# Minibinder variants against glutathione S-transferase

The target was a glutathione S-transferase from Bilateria.

Target sequence: MWKRKEPCLAMLVALPIRLLLEYTDSKYEEKRYKMGDAPNYDRSQWLNEKFKLGLDFPNLPYLIDGSRRLTQSNAILRYIARKHNLCGETEEERTLVDIVENHCGDMRLRLAWLCYSPDFEKLKPEFLEGLPEKMKQFSEFLGKRPWFAGDKLTFVDFLAYDIVDQHRIFQPKCLDAFPNLKDFLARVEALKKISAYIKSSSFLHGPLFGPTASWNSI

Starting binder sequence: MLFDTEEDVRNMARFLMRFLKSDDPEAQFTLTRDPDDPNTYILRMRDSNGLLSRLPFTAKPKQ

In silico complex, binder last:
């Protein structure tokens, strides 16, 4: 069965949702919308359905759960996580969840700006020069904790996993000085449900970015 | 980057300008239509060091 391409933005954020669904042992069906080839990048599969799904703010990704029809990737993550008590229990934990969620968003936008820019080669040296300090800040924030919000896993650990892994794919040496970040990636990958999912035929090995990116993982 | 509508392009461009300006308050931005492709907008940034960069946004609505 051929897998359909998702829109570029949806591809950037879909993995954390899949990881959370697998971790929580949730039953789900994934629908993917194929994008046509260059130069037109036909999106008619999505556009033909976009306004027929009962979404308040139609976009990708979306979640339909009975009568509930959600958009916004982080809202979808929180929705799933609340059902499983993965949003932080104390005010301190919830504060760390919020900080990490927003910081992961910032990291994602900066990498996307670089990788989608036609000026990629000009921008890359400065991005790489600053990368060790960005990883150091994230490493120090995690510290000795097993998870970003404390002793218990929350949904932001899947956001952090995705973003740190994307930076590792972009620059394989970026984690060499940060053993706790390497250990964190391994800790997520070692979760029973995650390990099984990554080894399964359902795990997508596709590119990090959409087809218009100046740099992509494959 | 590909988007469903021109409004989506403008919204994303505004969001990115606000994000990048909060990190670099001296950054300057322009958003213009690509003269060679009416469906494409180009967000250009000049950072505080004078480094120029751009990001194209394309709106391909259903016919």
């Amino acid at each position: 069965m051929w897998k359909r391409k998702e829109p570029c933005l949806a591809m950037l954020v879909a993995l954390p949702i899949r990881l959370l669904l697998e971790y929580t042992d949730s039953k789900y069906e994934e629908k993917r919308y194929k994008m046509g080839d260059a130069p037109n990048y036909d999106r008619s599969q999505w556009l033909n359905e976009k306004f027929k799904l009962g979404l308040d703010f139609p976009n990708l990704p979306y979640l339909i759960d009975g009568s509930r029809r959600l958009t916004q990737s982080n809202a979808i993550l929180r929705y799933i996580a609340r059902k499983h008590n993965l949003c932080g229990e104390t005010e301190e934990e919830r504060t760390l969840v919020d900080i990490v969620e927003n910081h992961c968003g910032d990291m994602r936008l900066r990498l996307a700006w670089l990788c989608y820019s036609p000026d990629f080669e000009k921008l890359k040296p400065e991005f790489l020069e600053g990368l060790p300090e960005k990883m150091k800040q994230f490493s120090e924030f995690l510290g000795k904790r097993p998870w970003f919000a404390g002793d218990k896993l929350t949904f932001v650990d899947f956001l952090a996993y995705d973003i740190v892994d994307q930076h590792r794919i972009f620059q394989p040496k970026c984690l060499d000085a940060f053993p706790n970040l390497k250990d964190f990636l391994a800790r997520v990958e070692a979760l029973k449900k995650i390990s099984a999912y990554i080894k399964s035929s359902s795990f997508l090995h596709g590119p990090l970015f959409g087809p218009t990116a100046s740099w992509n993982s494959i | 980057m590909l988007f469903d509508t021109e409004e989506d392009v403008r919204n994303m461009a505004r969001f990115l300008m606000r994000f990048l300006k909060s990190d670099d308050p001296e950054a300057q931005f322009t958003l213009t239509r690509d003269p060679d492709d009416p469906n494409t907008y180009i967000l250009r940034m000049r950072d505080s060091n004078g480094l120029l960069s751009r990001l194209p946004f394309t709106a391909k609505p259903k016919q």

Nothing was measured in a lab, and every structure and effect below came from computed predictions.

## The binder's strands and nearby positions

The first variant paired D23→E with R54→P. In the starting design, which served as the reference, the binder's helix residue D23 lay against target R110 and formed a salt bridge with it. Binder R54, on strand 4, made backbone hydrogen bonds to target S117 and D119, packed against P118 and D119, and formed a salt bridge with D119. The variant's predicted grip on the target was looser than before, and it could not be placed with confidence. Proline lacks both a backbone NH and a positive charge, so it may have disrupted the strand's contacts, but the two swaps were not tested separately.

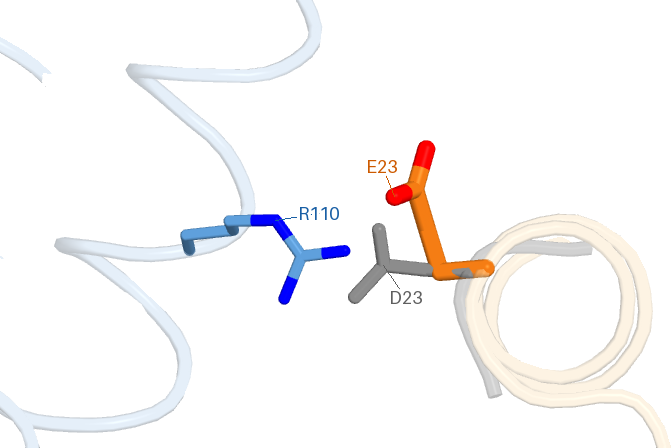
D23→E near target R110, laid onto the reference pose, with the old side chain in gray, the new one in orange and target residues in blue. The close-ups each come from a single predicted structure, whose polar contacts are dashed; the discussion ignores those that don't recur across predictions.

P61→F changed a loop residue near the binder's C-terminus that had no steady contact with the target. Predicted affinity fell, and no reliable binding pose emerged. The contacts did not explain this result.

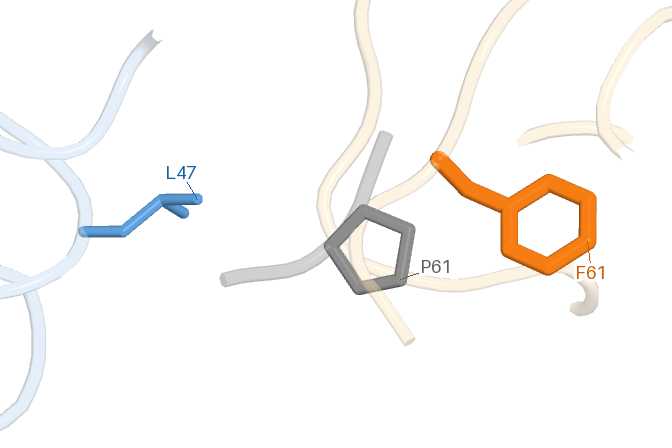
P61→F laid onto the reference pose, with target L47.

F3→W and L43→Y were made together. Binder F3, on strand 1, formed a backbone hydrogen bond to target R43, while binder L43, on strand 3, rested against target W113. The pair weakened predicted binding and left the binder's placement uncertain. Both swaps added bulk, and tyrosine also brought a hydroxyl to a hydrophobic contact, so a poor fit at either site could have been responsible.

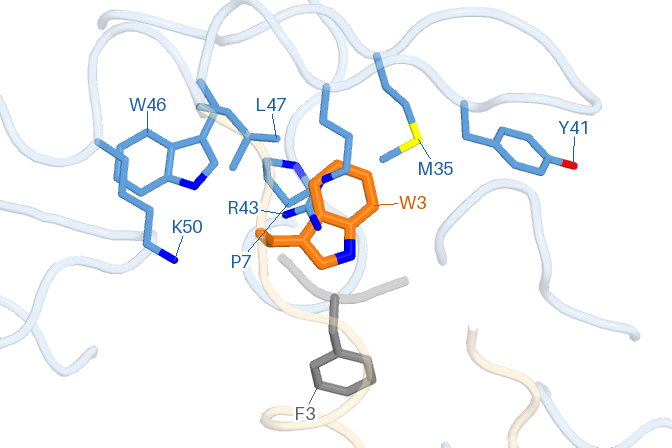
F3→W laid onto the reference pose, among target residues including M35, Y41, R43 and W46.

M45→Y replaced another strand 3 residue of the binder that leaned on target W113. All told, this variant was predicted to bind more weakly, and its contacts could not be assigned reliably. A flexible methionine can mould itself to a tryptophan ring, and the wider, stiffer tyrosine may not have fitted the same space.

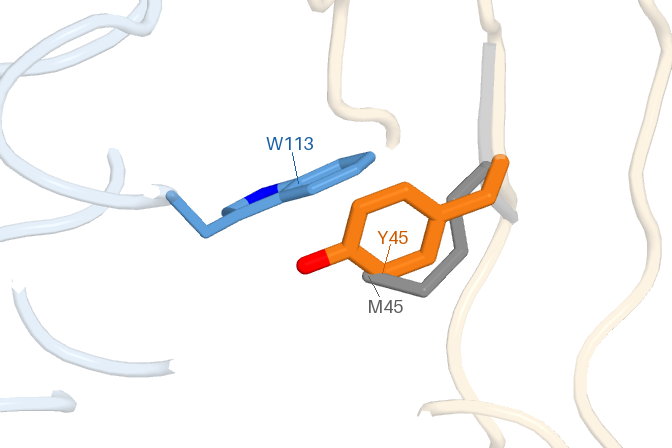
M45→Y laid onto the reference pose, beside target W113.

The D47→Y variant was built from the same reference, in which binder D47 on strand 3 sat close to the like charge of target E126. It was predicted to be the weaker binder, with no dependable pose. Removing a repulsion would ordinarily help, so the contacts did not account for the loss. The aspartate may have supported the neighboring turn in the binder.

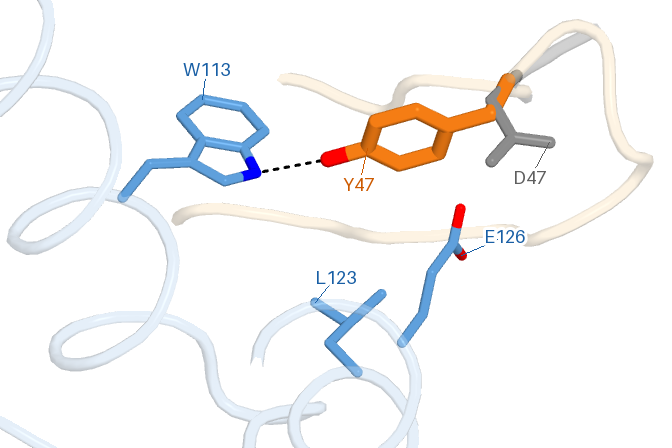
D47→Y with target W113, L123 and E126.

D8→W came with P56→M. Binder D8, in the helix, only grazed target K50, and binder P56, on strand 4, sat against target P118. The modelled grip was looser than that of the reference, and the arrangement of the complex was unclear. Losing the compact contact between two proline rings was one possible cause, and adding a large aromatic group at the rim was another.

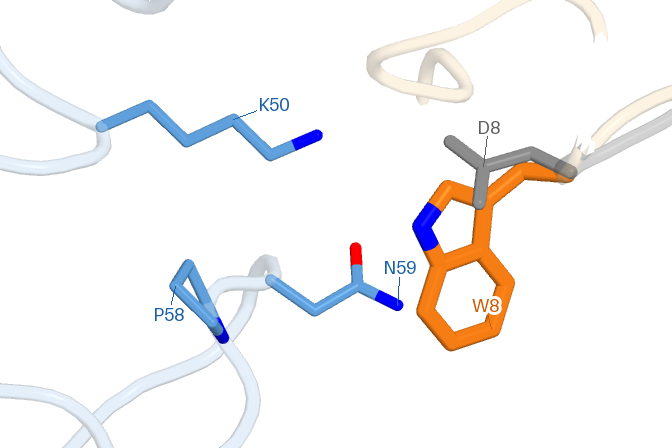
D8→W laid onto the reference pose, with target K50, P58 and N59.

L51→W and L55→V both altered the binder's strand 4, where L51 packed against target K122 and L123, and L55 against target W113 and Y116. With these swaps, computed affinity fell, and the binder had no well-defined position on the target. Valine may have been too short to reach the two aromatic rings, or tryptophan too large for its site. The starting design remained the reference.

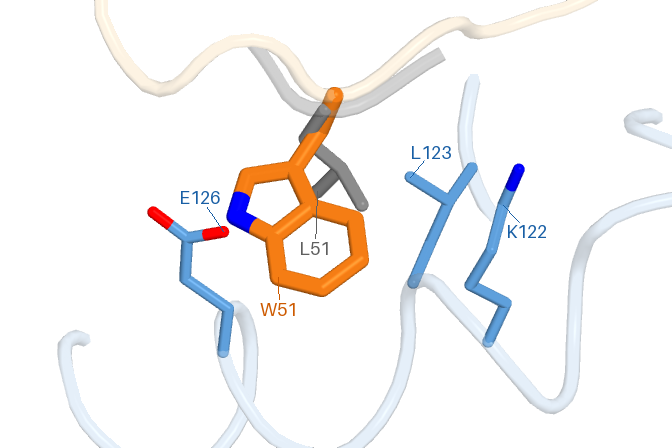
L51→W laid onto the reference pose, with target K122, L123 and E126.

## The helix face opposite target L109 and R110

F15→E put a charged side chain in place of a binder helix residue that had rested on target L109. The swap strengthened predicted binding and was carried forward. E15 made no steady contact with the target, so no new interaction explained the gain. The phenylalanine may have hindered the seating of the helix, whereas glutamate suits helices and can point into solvent.

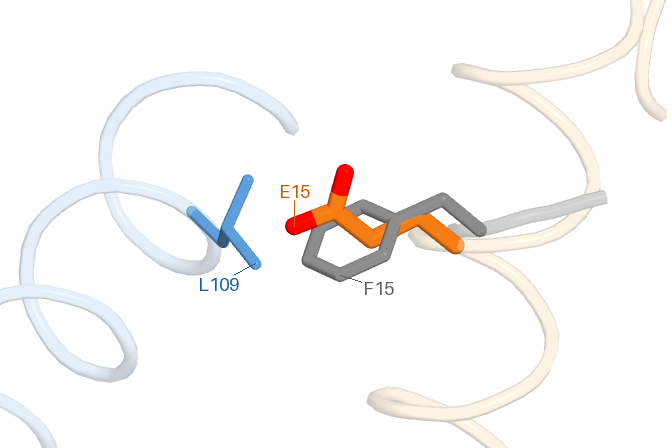
F15→E beside target L109.

F19→V, made on the new reference, shrank the binder residue one helical turn along, which had packed against target D106, L109 and R110. All told, the variant was predicted to bind far more strongly, and it became the reference. V19 kept all three partners. Elsewhere, binder M12 gained packing against target L109, binder R18 formed a salt bridge with target D106, and binder D23 regained its packing against target R110. The large ring had probably propped the helix away from the target, and the smaller side chain let its neighbors settle in.

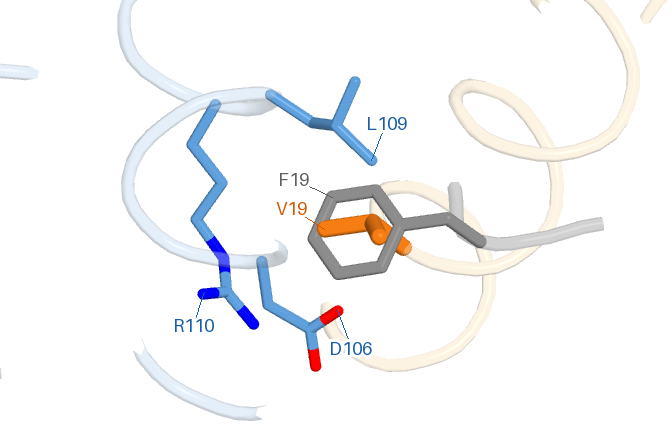
F19→V with target D106, L109 and R110.

The L20→M variant lengthened a binder helix residue that touched target W113. It was predicted to be neither stronger nor weaker, and the swap was not kept. M20 reached target R110 as well as W113. Binder S22 gained a hydrogen bond to target R110 and binder F29 met target W113, while binder M12 lost its contact with target L109. The site appeared to accept either aliphatic side chain, and the added contacts brought no evident benefit.

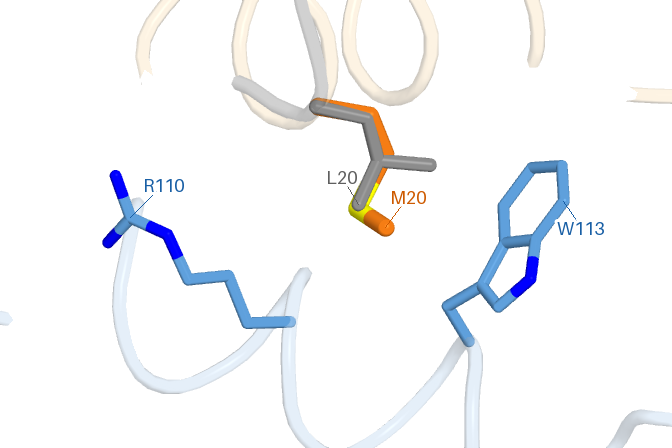
L20→M with target R110 and W113.

## The periphery and the charged contacts

A59→L enlarged a residue on the binder's strand 4 that had no lasting contact with the target. The predicted grip was no tighter or looser than before, so alanine stayed. L59 found no steady partner either, and binder D4 stopped packing against target L47. The extra hydrophobic surface probably lay too far from the target to be buried.

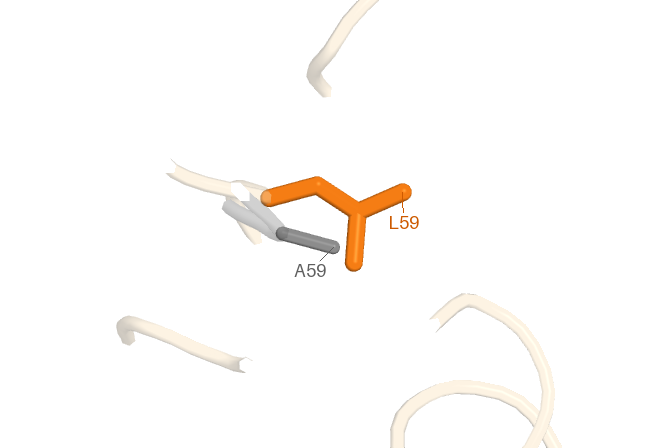
A59→L, with no target residue close enough to be drawn.

R18→M removed the charge from the binder helix residue that formed a salt bridge with target D106. Predicted affinity fell. M18 had no stable contact with the target. Methionine retains much of arginine's length and flexibility, so this single swap suggested that the positive charge opposite the target's aspartate was what mattered.

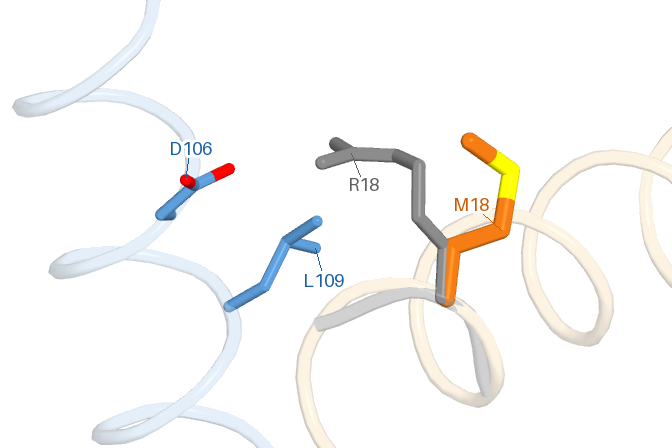
R18→M with target D106 and L109.

D4→G was combined with E15→N. Binder D4, in the loop after strand 1, formed salt bridges with target R43 and K50, hydrogen-bonded to W46, and packed against L47 and K50. Binder E15 merely brushed target L109. The two swaps greatly weakened predicted binding, and no trustworthy pose remained. Glycine has no side chain to offer this basic patch of the target and also loosens the backbone. That made D4→G the likelier cause, although a share for E15→N could not be excluded.

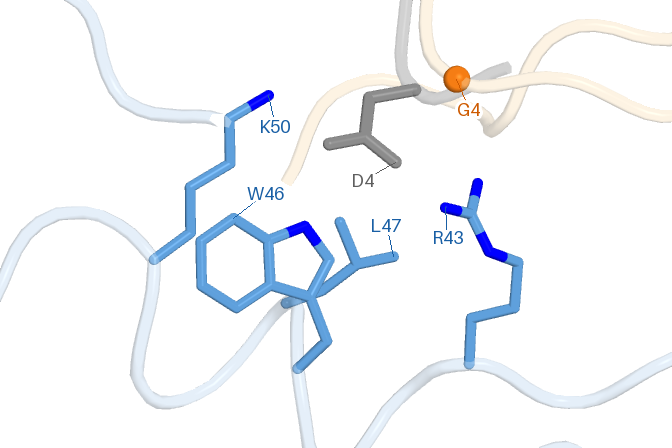
D4→G laid onto the reference pose, with target R43, W46, L47 and K50.

L16→V and D23→Q both changed the binder's helix. L16 lay against target L109 and W113, while D23 packed against target R110 and formed salt bridges with R110 and K134. Taken together, the swaps gave a variant predicted to bind far more weakly. V16 kept only target W113, and Q23 made just glancing contact with target D106 and R110. Binder E15 now packed against target L109, but binder M12 lost that contact, and binder V19 lost target R110. A neutral amide cannot form salt bridges, and valine has less reach than leucine, so either swap or both could have unseated the helix.

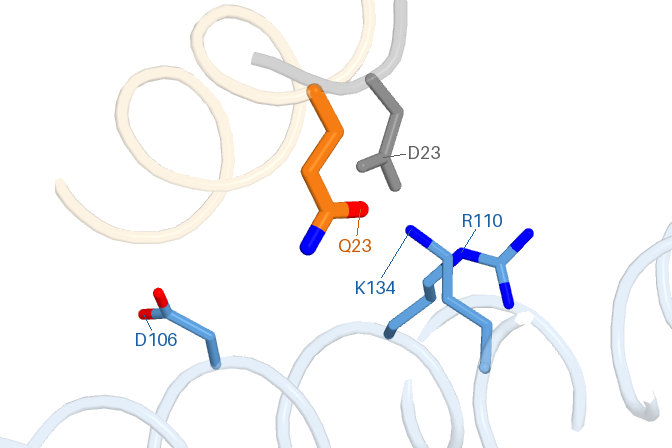
D23→Q with target D106, R110 and K134.

## The hydrophobic middle of the helix

The variant carrying L16→F and K60→A was built from the reference, which still held only F15→E and F19→V. Binder L16 contacted target L109 and W113, and binder K60, in the C-terminal loop, scarcely reached target N40. The variant was predicted to be the stronger binder, and both swaps were carried forward. F16 covered target A112 in addition to L109 and W113, while A60 only skimmed target L47. Binder S53 gained a hydrogen bond to target W113, and binder M12 no longer packed against target L109. Fuller coverage of the hydrophobic patch by the ring was a plausible reason, but no variant separated it from the removal of the lysine.

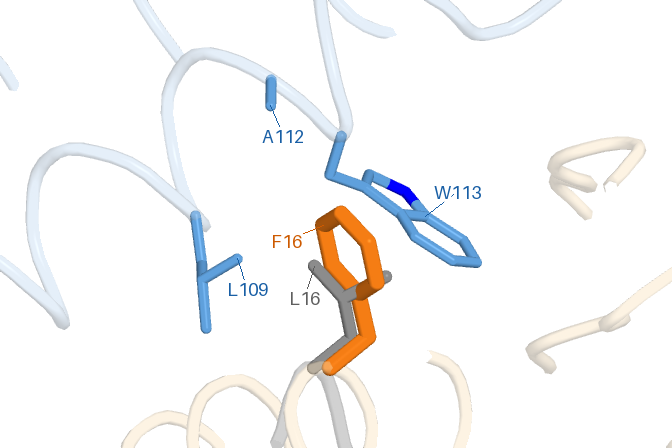
L16→F with target L109, A112 and W113.

V19→I added one carbon to the binder residue nestled against target D106, L109 and R110. The modelled grip was about as tight as before, and valine was retained. I19 touched the same target residues, though binder D23 lost its salt bridge with target K134 and binder S53 its hydrogen bond to target W113. The site seemed to have room for either of these branched side chains, both much less bulky than the original phenylalanine.

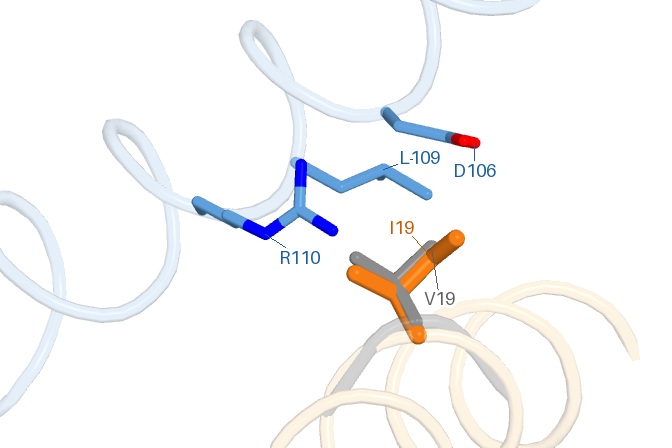
V19→I with target D106, L109 and R110.

## Strand 4 and the turn leading into it

L52→E and F57→L were made together on the binder's strand 4. L52 formed a backbone hydrogen bond to target K122, and F57 had no consistent target contact. Predicted affinity held steady, and neither swap was kept. E52 preserved the hydrogen bond, as might be expected for a contact made through the backbone, but gained no salt bridge with the lysine. L57 likewise picked up no steady contact.

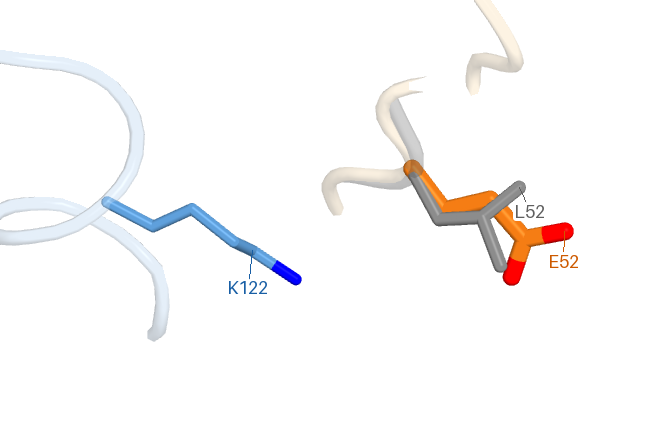
L52→E beside target K122.

N49→Y changed a residue in the binder's loop between strands 3 and 4 that had no regular partner on the target. The swap left predicted binding essentially unchanged and was not adopted. Y49 did not engage the target steadily either, probably because the position faced solvent.

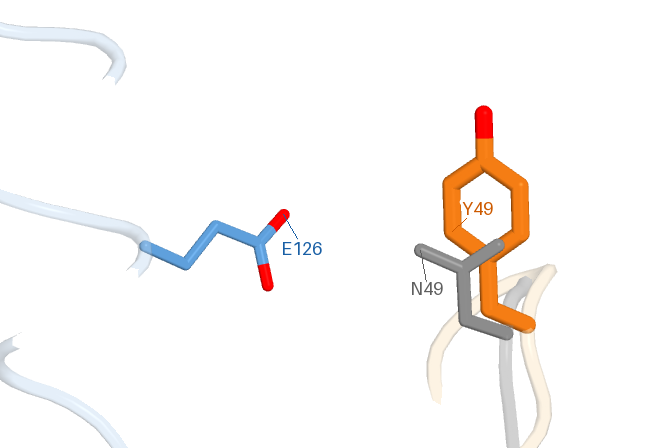
N49→Y with target E126.

## The interface as a whole

The best design overall carried F15→E, L16→F, F19→V and K60→A. It was predicted to bind far more strongly than the starting design, and its interface was modelled with confidence.

Final binder sequence: MLFDTEEDVRNMAREFMRVLKSDDPEAQFTLTRDPDDPNTYILRMRDSNGLLSRLPFTAAPKQ

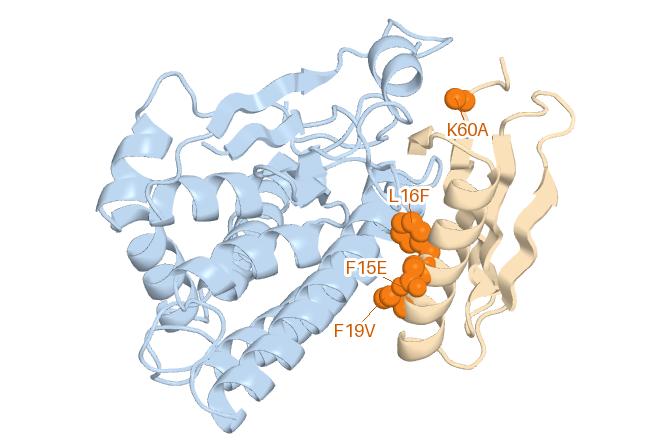
The whole final complex, with the target in pale blue, the binder in pale orange and the side chains that differ from the start as orange spheres.

The predictions favored a binder helix whose hydrophobic side chains were sized to the target surface around L109, A112 and W113. Binder position 19 did best with a compact valine or isoleucine, position 20 accepted leucine or methionine, and position 15 fared better as glutamate than as phenylalanine. Phenylalanine appeared to suit position 16, though it was tested only alongside K60→A. Binder L43, M45 and L55 completed the aliphatic packing around target W113.

Around that center, the favored design matched the target's charges. It placed binder R18 opposite target D106, binder D23 opposite target R110 and K134, and binder D4 opposite target R43 and K50. Only R18 was tested alone, so the case for the two aspartates rested on paired swaps. Backbone hydrogen bonds from binder M1, F3, L52 and R54 held the flanks.

The predictions argued against aromatic residues at binder positions 15, 19, 45, 47 and 61, against neutralizing the salt bridges, and probably against proline at position 54. Larger side chains at positions 49 and 59, which had no steady contact with the target, brought no predicted gain.